# Substitutions in a minibinder against a YlxR domain-containing protein

The target was a YlxR domain-containing protein from Actinomycetes.

Target sequence: MRTCVGCRSRAVKSELLRVVAGGAGAERALVPDLDGRLPGRGAYLHPSQGCLDQAERRRAFSRALRAEGPLDDLELRRWLAEHEDRPGRPQRPAGTDEGDTT

Starting minibinder sequence: PPFSFINFDNLTDKNLAKYLDYMKKNSDKMSSGTAFFYLAVIVIRGKFESEKVVDQALEFLDIIRKKIKYPSSYLDYMEKELKKQKKKLKKKKQ

A model of the two together, with the target as the first chain:
């Protein structure tokens, strides 16, 4: 079980996307660790725009990844927009799981 | 966004050759974080079928090393994975 840094809900590890900080200095970016093998510190996120938005509002990635300086989310945000229906897992019958976290 | 044509769901050997050629030619328009993002996705999800395309990915990795100018365990990991792929492909041709 892991906690989503966006909505703060606990979920099984396979339902969450592991994210790491890649690059150097002021040019670091959020990078999806799609098979969970990238070394170093990671943070876990539901693969949705809503959870990404919440994580950015809370500055959760800087805290969880122990990163000094800015973390660019542009490419991760684009990746999520293209894969929100298919979060990189085998498809399952739809549940009544809503991504709204008010 | 200048790299939005890259289809993350279709990282075949042929498409990787095209994508890697474009990224290498335009690498000075990429931040180190952006370049790192694309390399990581390619290493994890890429369907490598030729040693030539693996070598293209290693060349792109080398460009990123020069951009960040610091040792990187992430790049070391990805280099190791690409070299495993190259060795695996070389063995298949024997």
């Amino acid at each position: 079980m892991r906690t989503c840094v966006g909505c703060r809900s606990r979920a099984v590890k396979s339902e969450l996307l592991r994210v790491v900080a890649g690059g150097a200095g002021a040019e670091r970016a959020l990078v999806p660790d799609l098979d969970g093998r990238l070394p170093g510190r990671g943070a876990y996120l539901h693969p949705s725009q809503g959870c990404l938005d919440q994580a950015e509002r809370r500055r959760a990635f800087s805290r969880a990844l122990r990163a000094e300086g800015p973390l660019d989310d542009l490419e991760l945000r684009r990746w999520l927009a293209e894969h929100e229906d298919r979060p990189g897992r085998p498809q399952r019958p739809a549940g009544t799981d809503e991504g709204d976290t008010t | 966004p200048p790299f939005s044509f890259i289809n993350f769901d279709n990282l075949t050997d042929k498409n990787l050759a095209k994508y890697l050629d474009y990224m290498k030619k335009n690498s000075d328009k990429m931040s180190s974080g952006t370049a790192f993002f694309y390399l990581a996705v390619i290493v994890i999800r890429g369907k490598f079928e030729s040693e030539k395309v693996v070598d293209q990915a290693l060349e792109f990795l080398d460009i990123i090393r020069k951009k960040i100018k610091y040792p990187s365990s992430y790049l070391d990991y990805m280099e190791k994975e690409l070299k495993k792929q190259k060795k695996k492909l070389k063995k298949k041709k024997q």

Every structure and outcome described here was predicted by computer, and none was measured.

## Y77→F

Replacing Y77 in the binder's fourth helix with phenylalanine left the ranking essentially unchanged. Both rings lay against target R37, L38 and P39, which suggests that the tyrosine hydroxyl added little in this setting. The starting sequence remained the working design.

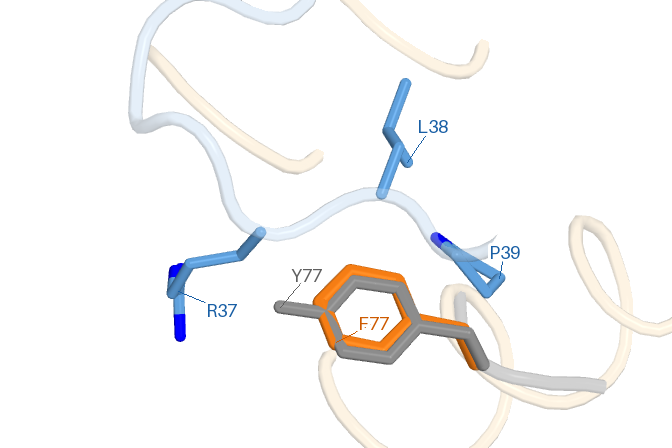
Y77→F beside target R37, L38 and P39, with the old side chain in gray, the new one in orange and target residues in blue. Only one of the repeated predictions is pictured each time, with dashes for its possible hydrogen bonds; the description keeps to bonds found in a majority of the models.

## D9→N

The substitution D9→N, in the binder's N-terminal loop, was predicted to strengthen binding. Asparagine kept the hydrogen bond that aspartate had made to target H83 and also rested against that residue. Nearby, the backbones of binder F3 and I6 gained hydrogen bonds to target R78, and binder F8 met target E82. Removing a negative charge near this glutamate may have let the loop settle along the target helix. N9 entered the working design.

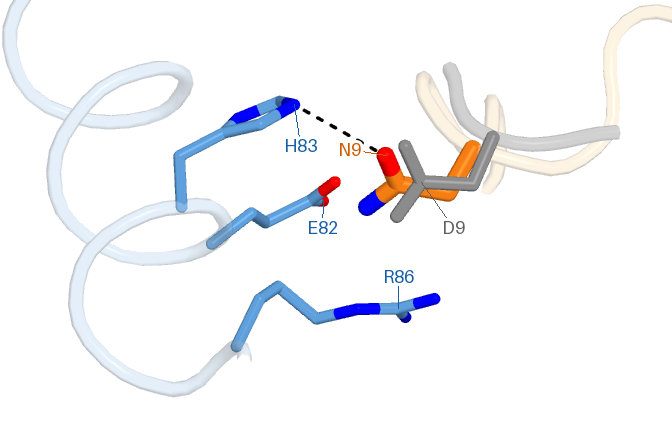
D9→N with target E82, H83 and R86.

## I68→S

With I68→S in the third helix, the binder ranked better. Isoleucine had leaned on target A24, whereas the small, polar serine only grazed it. Binder S32 gained contact with target G23 and binder V41 with target W79, while binder Y74 exchanged target V20 and P39 for L38. Less bulk may have allowed a better seating overall, since serine itself offered little. The substitution was carried forward.

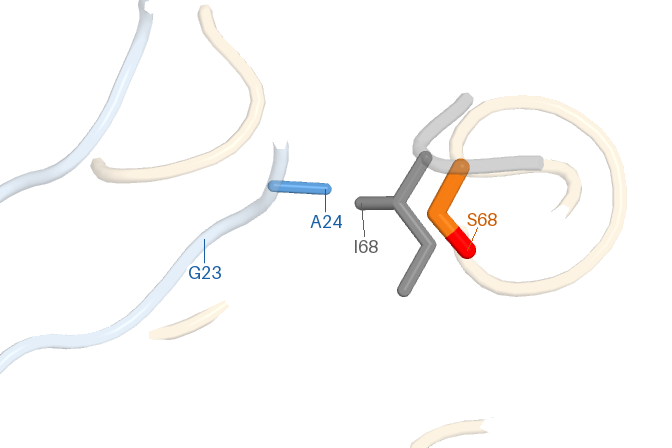
I68→S near target G23 and A24.

## Y77→W

Tryptophan in place of binder Y77 ranked worse than the working design and was not kept. The larger ring touched the same target residues, R37, L38 and P39. Binder S73 lost contact with target P39, although there were gains elsewhere, including a salt bridge from binder R45 to target D35. The indole may have fitted this loop less comfortably, but the contacts gave no clear explanation.

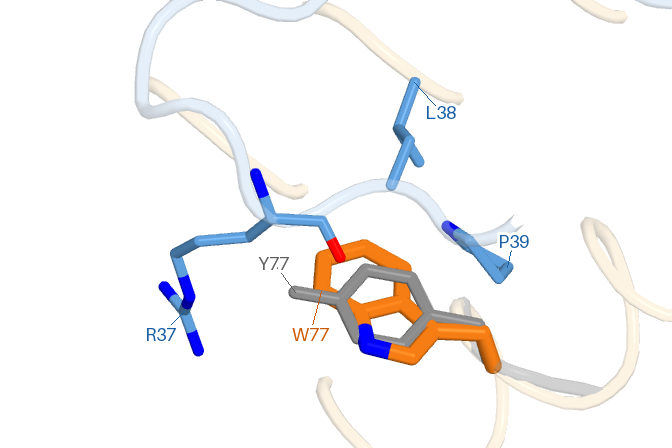
Y77→W with target R37, L38 and P39, the old binder overlaid on the new pose.

## S32→V

The variant carrying S32→V in the second helix ranked far worse. Serine had sat against target G23 and hydrogen-bonded to the backbone of target A24. Valine lost both interactions, keeping a backbone hydrogen bond to target E27 and leaning on that residue. Its branched side chain has no hydroxyl and was probably a poor match for this close approach to the target backbone. S32 stayed.

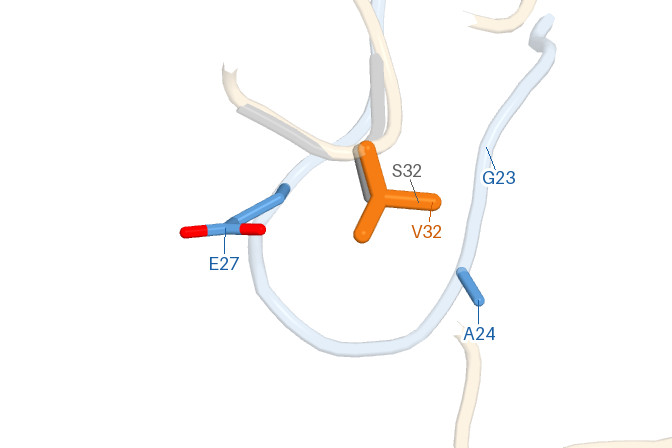
S32→V with target G23, A24 and E27, the old binder overlaid on the new pose.

## E81→L

Changing E81 to leucine in the binder's fourth helix improved the ranking. Glutamate had made no lasting contact with the target, and leucine only brushed target D35, while binder M78 lost contact with target L38. These contacts did not account for the gain. Relief of charge repulsion near target D35 is one possibility, and leucine's preference for helices is another. L81 joined N9 and S68 in the working design.

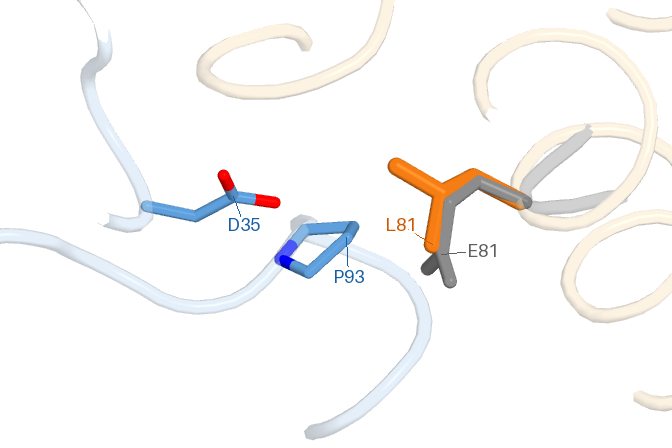
E81→L with target D35 and P93, the old binder overlaid on the new pose.

## I44→N

In the second helix, I44→N was predicted to weaken binding greatly. Isoleucine had fitted against target L34 and D35, but asparagine reached only L34. Contacts elsewhere were reshuffled, with binder P1 leaving target L74. An amide is costly to shield from water without a hydrogen-bond partner, so it was probably a poor replacement for hydrocarbon here. The working design kept I44.

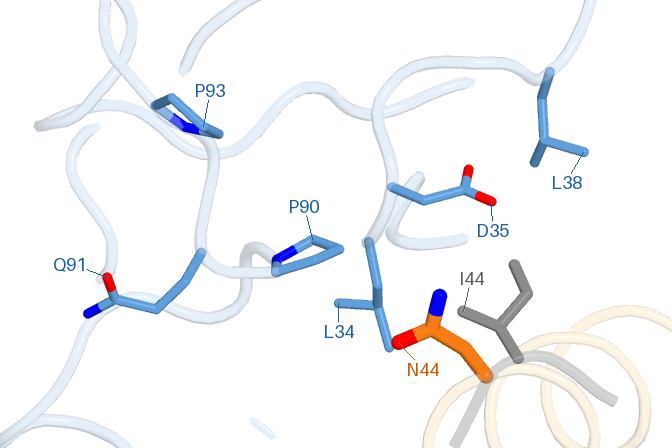
I44→N with nearby target residues, including L34, D35 and L38.

## Y77→V

Valine at binder position 77 ranked far worse than tyrosine and was set aside. In the working design, Y77 by now spanned target D35, R37, L38 and P39 and hydrogen-bonded to D35. Valine retained only the P39 contact. Together with the phenylalanine and tryptophan variants, this suggested that a single six-membered ring had the reach and shape to cover the target loop.

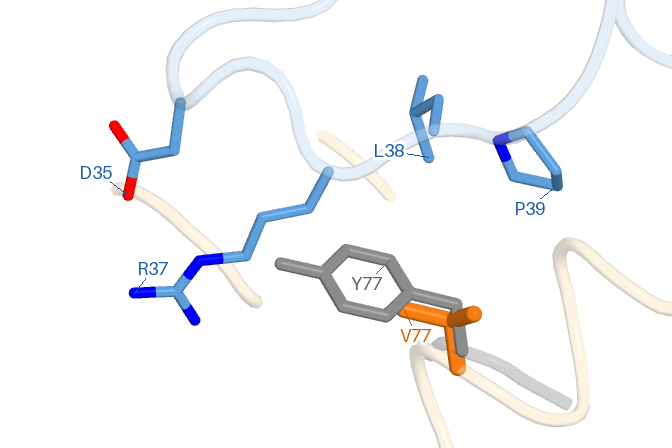
Y77→V beside target D35, R37, L38 and P39.

## K47→E

The charge reversal K47→E, in a binder loop, ranked worse. Neither side chain held a steady contact with the target, and the only change elsewhere was an added backbone hydrogen bond from binder S32 to target E27. The contacts thus left the result unexplained, although longer-range repulsion from the target's acidic C-terminal tail is conceivable. K47 was retained.

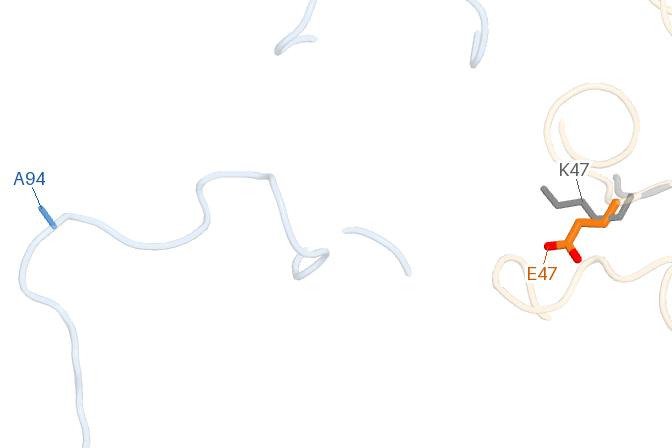
K47→E with target A94.

## Q85→R

Q85→R, in the fourth helix, made no appreciable difference to the ranking. Neither glutamine nor arginine engaged the target consistently, so the added positive charge apparently found no partner. The working design stayed as it was.

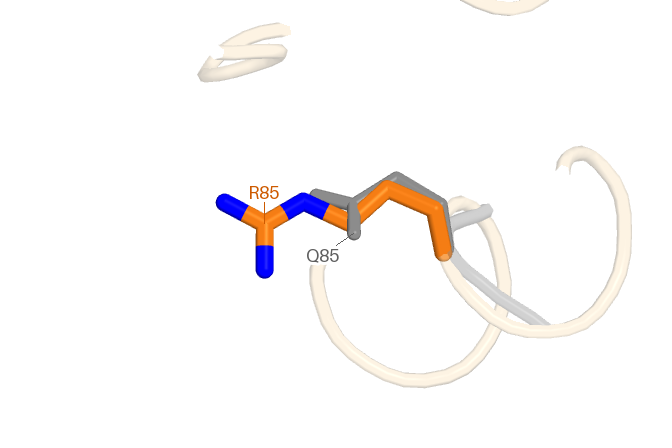
Q85→R, with the old binder overlaid on the new pose and no target residue near enough to draw.

## S32→L

Placing leucine at binder position 32 sharply weakened predicted binding. Like valine, it lay against target E27 and gave up serine's contact with target G23 and hydrogen bond to target A24. The binder also shifted, and its F3 and S4 lost their backbone hydrogen bonds to target R78. Both hydrophobic replacements pointed to a need for a small hydrogen-bonding side chain, and serine was kept.

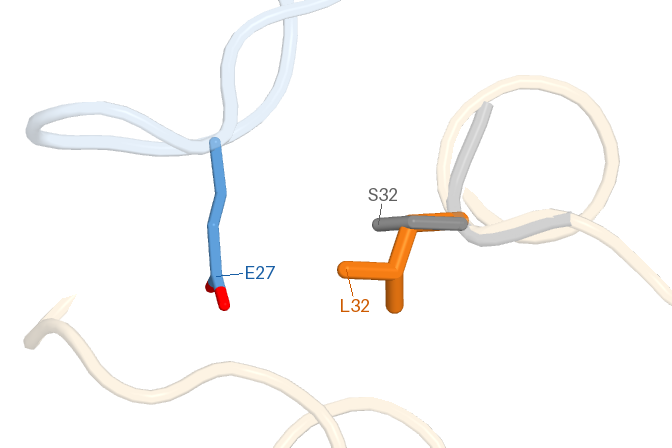
S32→L with target E27, the old binder overlaid on the new pose.

## I6→Y

The N-terminal loop variant I6→Y ranked far worse. I6 had bonded to target R78 through its backbone. Tyrosine instead lay along target R78, W79 and E82, with a hydrogen bond to target E75 and a backbone hydrogen bond to target H83. The binder moved, however, and the backbone bonds from its positions 3, 4 and 6 to target R78 disappeared. The ring's new contacts apparently could not repay the disruption of the loop, and I6 remained.

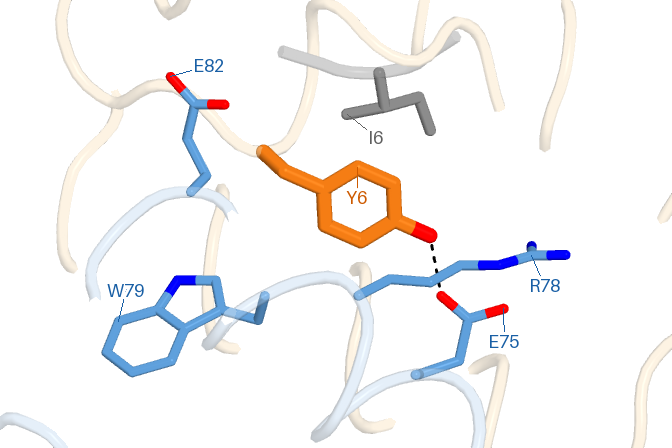
I6→Y with target E75, R78, W79 and E82, the old binder overlaid on the new pose.

## K47→H

Histidine in place of binder K47 ranked about level with the working design and was not adopted. Like lysine, it formed no persistent target contact. Because histidine is mostly uncharged, the earlier penalty for glutamate more likely came from adding a negative charge than from removing a positive one.

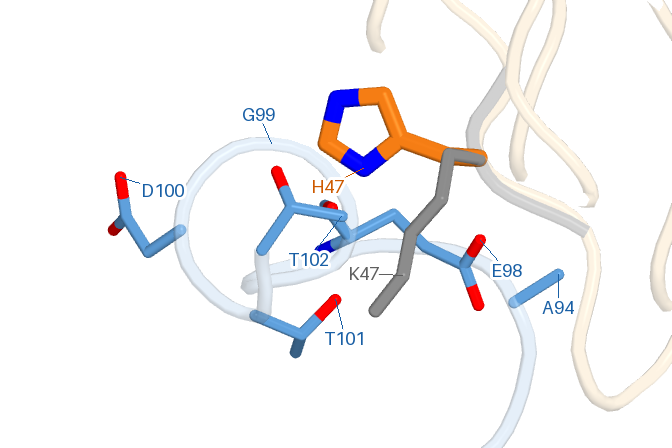
K47→H with target A94 and the stretch from E98 to T102.

## G33→E

With G33→E in the second helix, the design ranked far worse. Glycine had formed a backbone-to-backbone hydrogen bond with target E27. The variant could not be placed reliably on the target, so its contacts were unknown. Such a close meeting of main chains probably left no room for glutamate, and target E27 and D72 may also have repelled its charge. G33 was preserved.

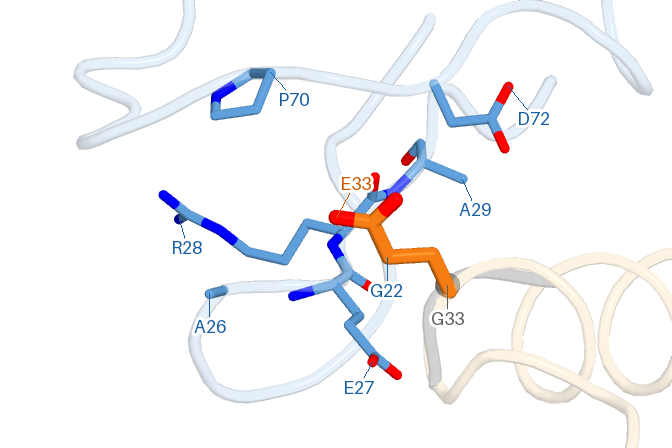
G33→E overlaid on the earlier design's pose, with target residues including G22, E27, A29 and D72.

## Y74→W

Exchanging Y74 for tryptophan in the binder's fourth helix was predicted to weaken binding substantially. Tyrosine had rested on target L38, whereas tryptophan lay against target G22 and G23. The pose changed, and the binder's N-terminal loop lost its contact with target L74 and backbone bonds to target R78. The larger ring seemed to be accommodated only at the expense of distant parts of the interface. Y74 stayed in place.

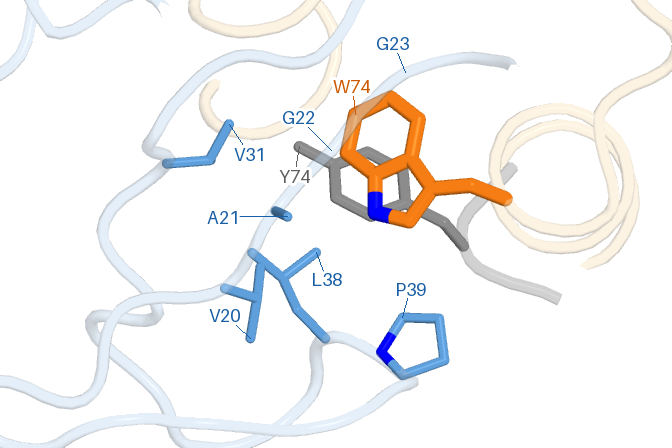
Y74→W among target residues including V20, G22, G23, L38 and P39.

## I44→Y

The I44→Y variant ranked worse and was not carried forward. Tyrosine kept isoleucine's contacts with target L34 and D35, reached target L38 and hydrogen-bonded to D35. Meanwhile, binder Y77 ceased to lie against target D35 and L38, suggesting that the two rings competed for one surface. The penalty was smaller than with asparagine, consistent with a site that favored a nonpolar side chain of moderate size.

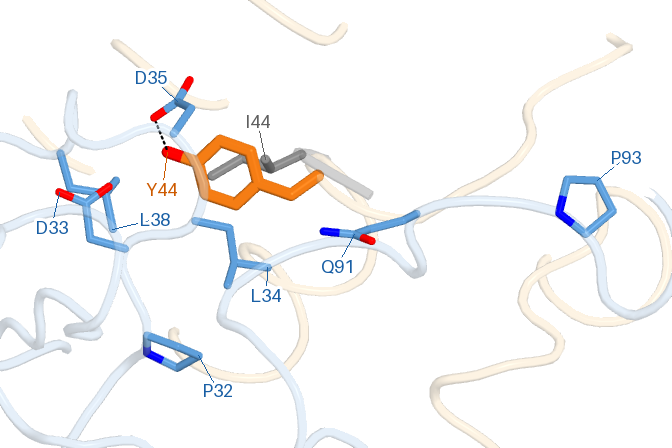
I44→Y among target residues including L34, D35 and L38.

## F3→Y

Near the binder's N-terminus, F3→Y had a neutral effect on the ranking. Either residue bonded to target R78 through its backbone, an interaction that need not depend on a ring hydroxyl. Binder P1 and S4 lost their links to target L74 and R78, respectively, while binder S32 gained a backbone bond to target E27. The working design kept F3.

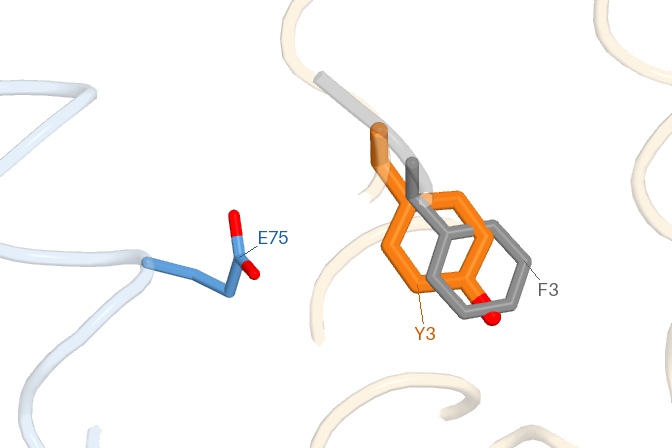
F3→Y with target E75.

## S73→W

Tryptophan in place of S73, in the binder's fourth helix, ranked worse. Both residues touched target P39, and no other contact changed, so the cause was not evident. The large ring may simply have added exposed hydrophobic surface without finding another partner. S73 was retained.

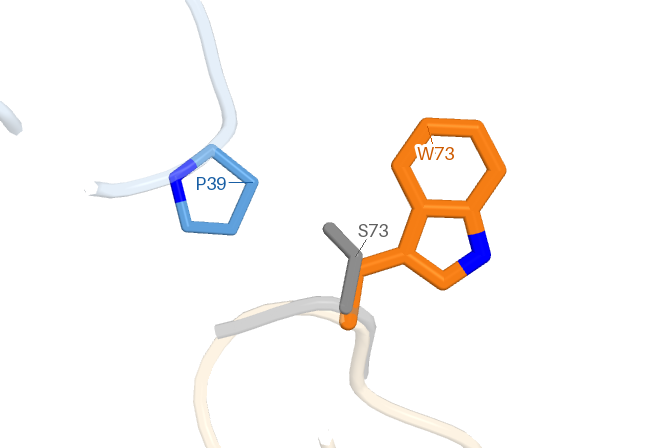
S73→W beside target P39.

## The design with D9→N, I68→S and E81→L

The best design overall combined D9→N, I68→S and E81→L. It ranked far better than the starting sequence, and its interface was predicted with confidence.

Final minibinder sequence: PPFSFINFNNLTDKNLAKYLDYMKKNSDKMSSGTAFFYLAVIVIRGKFESEKVVDQALEFLDIIRKKSKYPSSYLDYMEKLLKKQKKKLKKKKQ

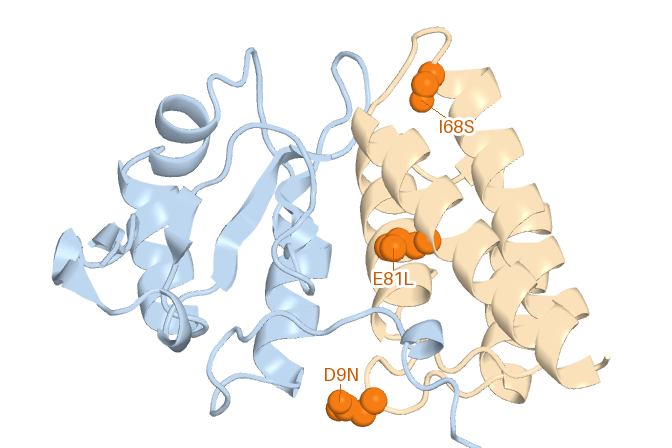
The final complex, with the target in pale blue, the binder in pale orange and the side chains that differ from the start as orange spheres.

## What this target wants from a binder

The predictions favored small binder residues against the target segment from G22 to E27: a serine at 32 to bond to the target backbone, a glycine at 33 to let the main chains meet, and serine over isoleucine at 68. Nearby, binder F36 covered target G22 and G23, binder F37 lay against target V31, P32, E75 and L76, and binder Y38 hydrogen-bonded to target E75 and R78. These aromatic positions were never varied, so their importance was inferred from contacts alone.

Along the target loop from L34 to P39, the predictions favored isoleucine at binder position 44, tyrosine at 74 and a six-membered aromatic ring at 77, where phenylalanine matched tyrosine in the starting design. Along the target helix, they favored an N-terminal binder loop whose backbone bonded to target R78, with binder F8 against target W79 and E82 and a neutral N9 bonded to target H83.

The changes to avoid, by these predictions, were acidic residues at binder positions 9, 33, 47 and 81, larger hydrophobic residues at 32, tyrosine at 6 or 44, and tryptophan at 73, 74 or 77. Giving up nonpolar surface, with asparagine at 44 or valine at 77, was also strongly disfavored. The predicted gains came from removing charge or bulk at the margins of the interface while leaving its central side chains intact.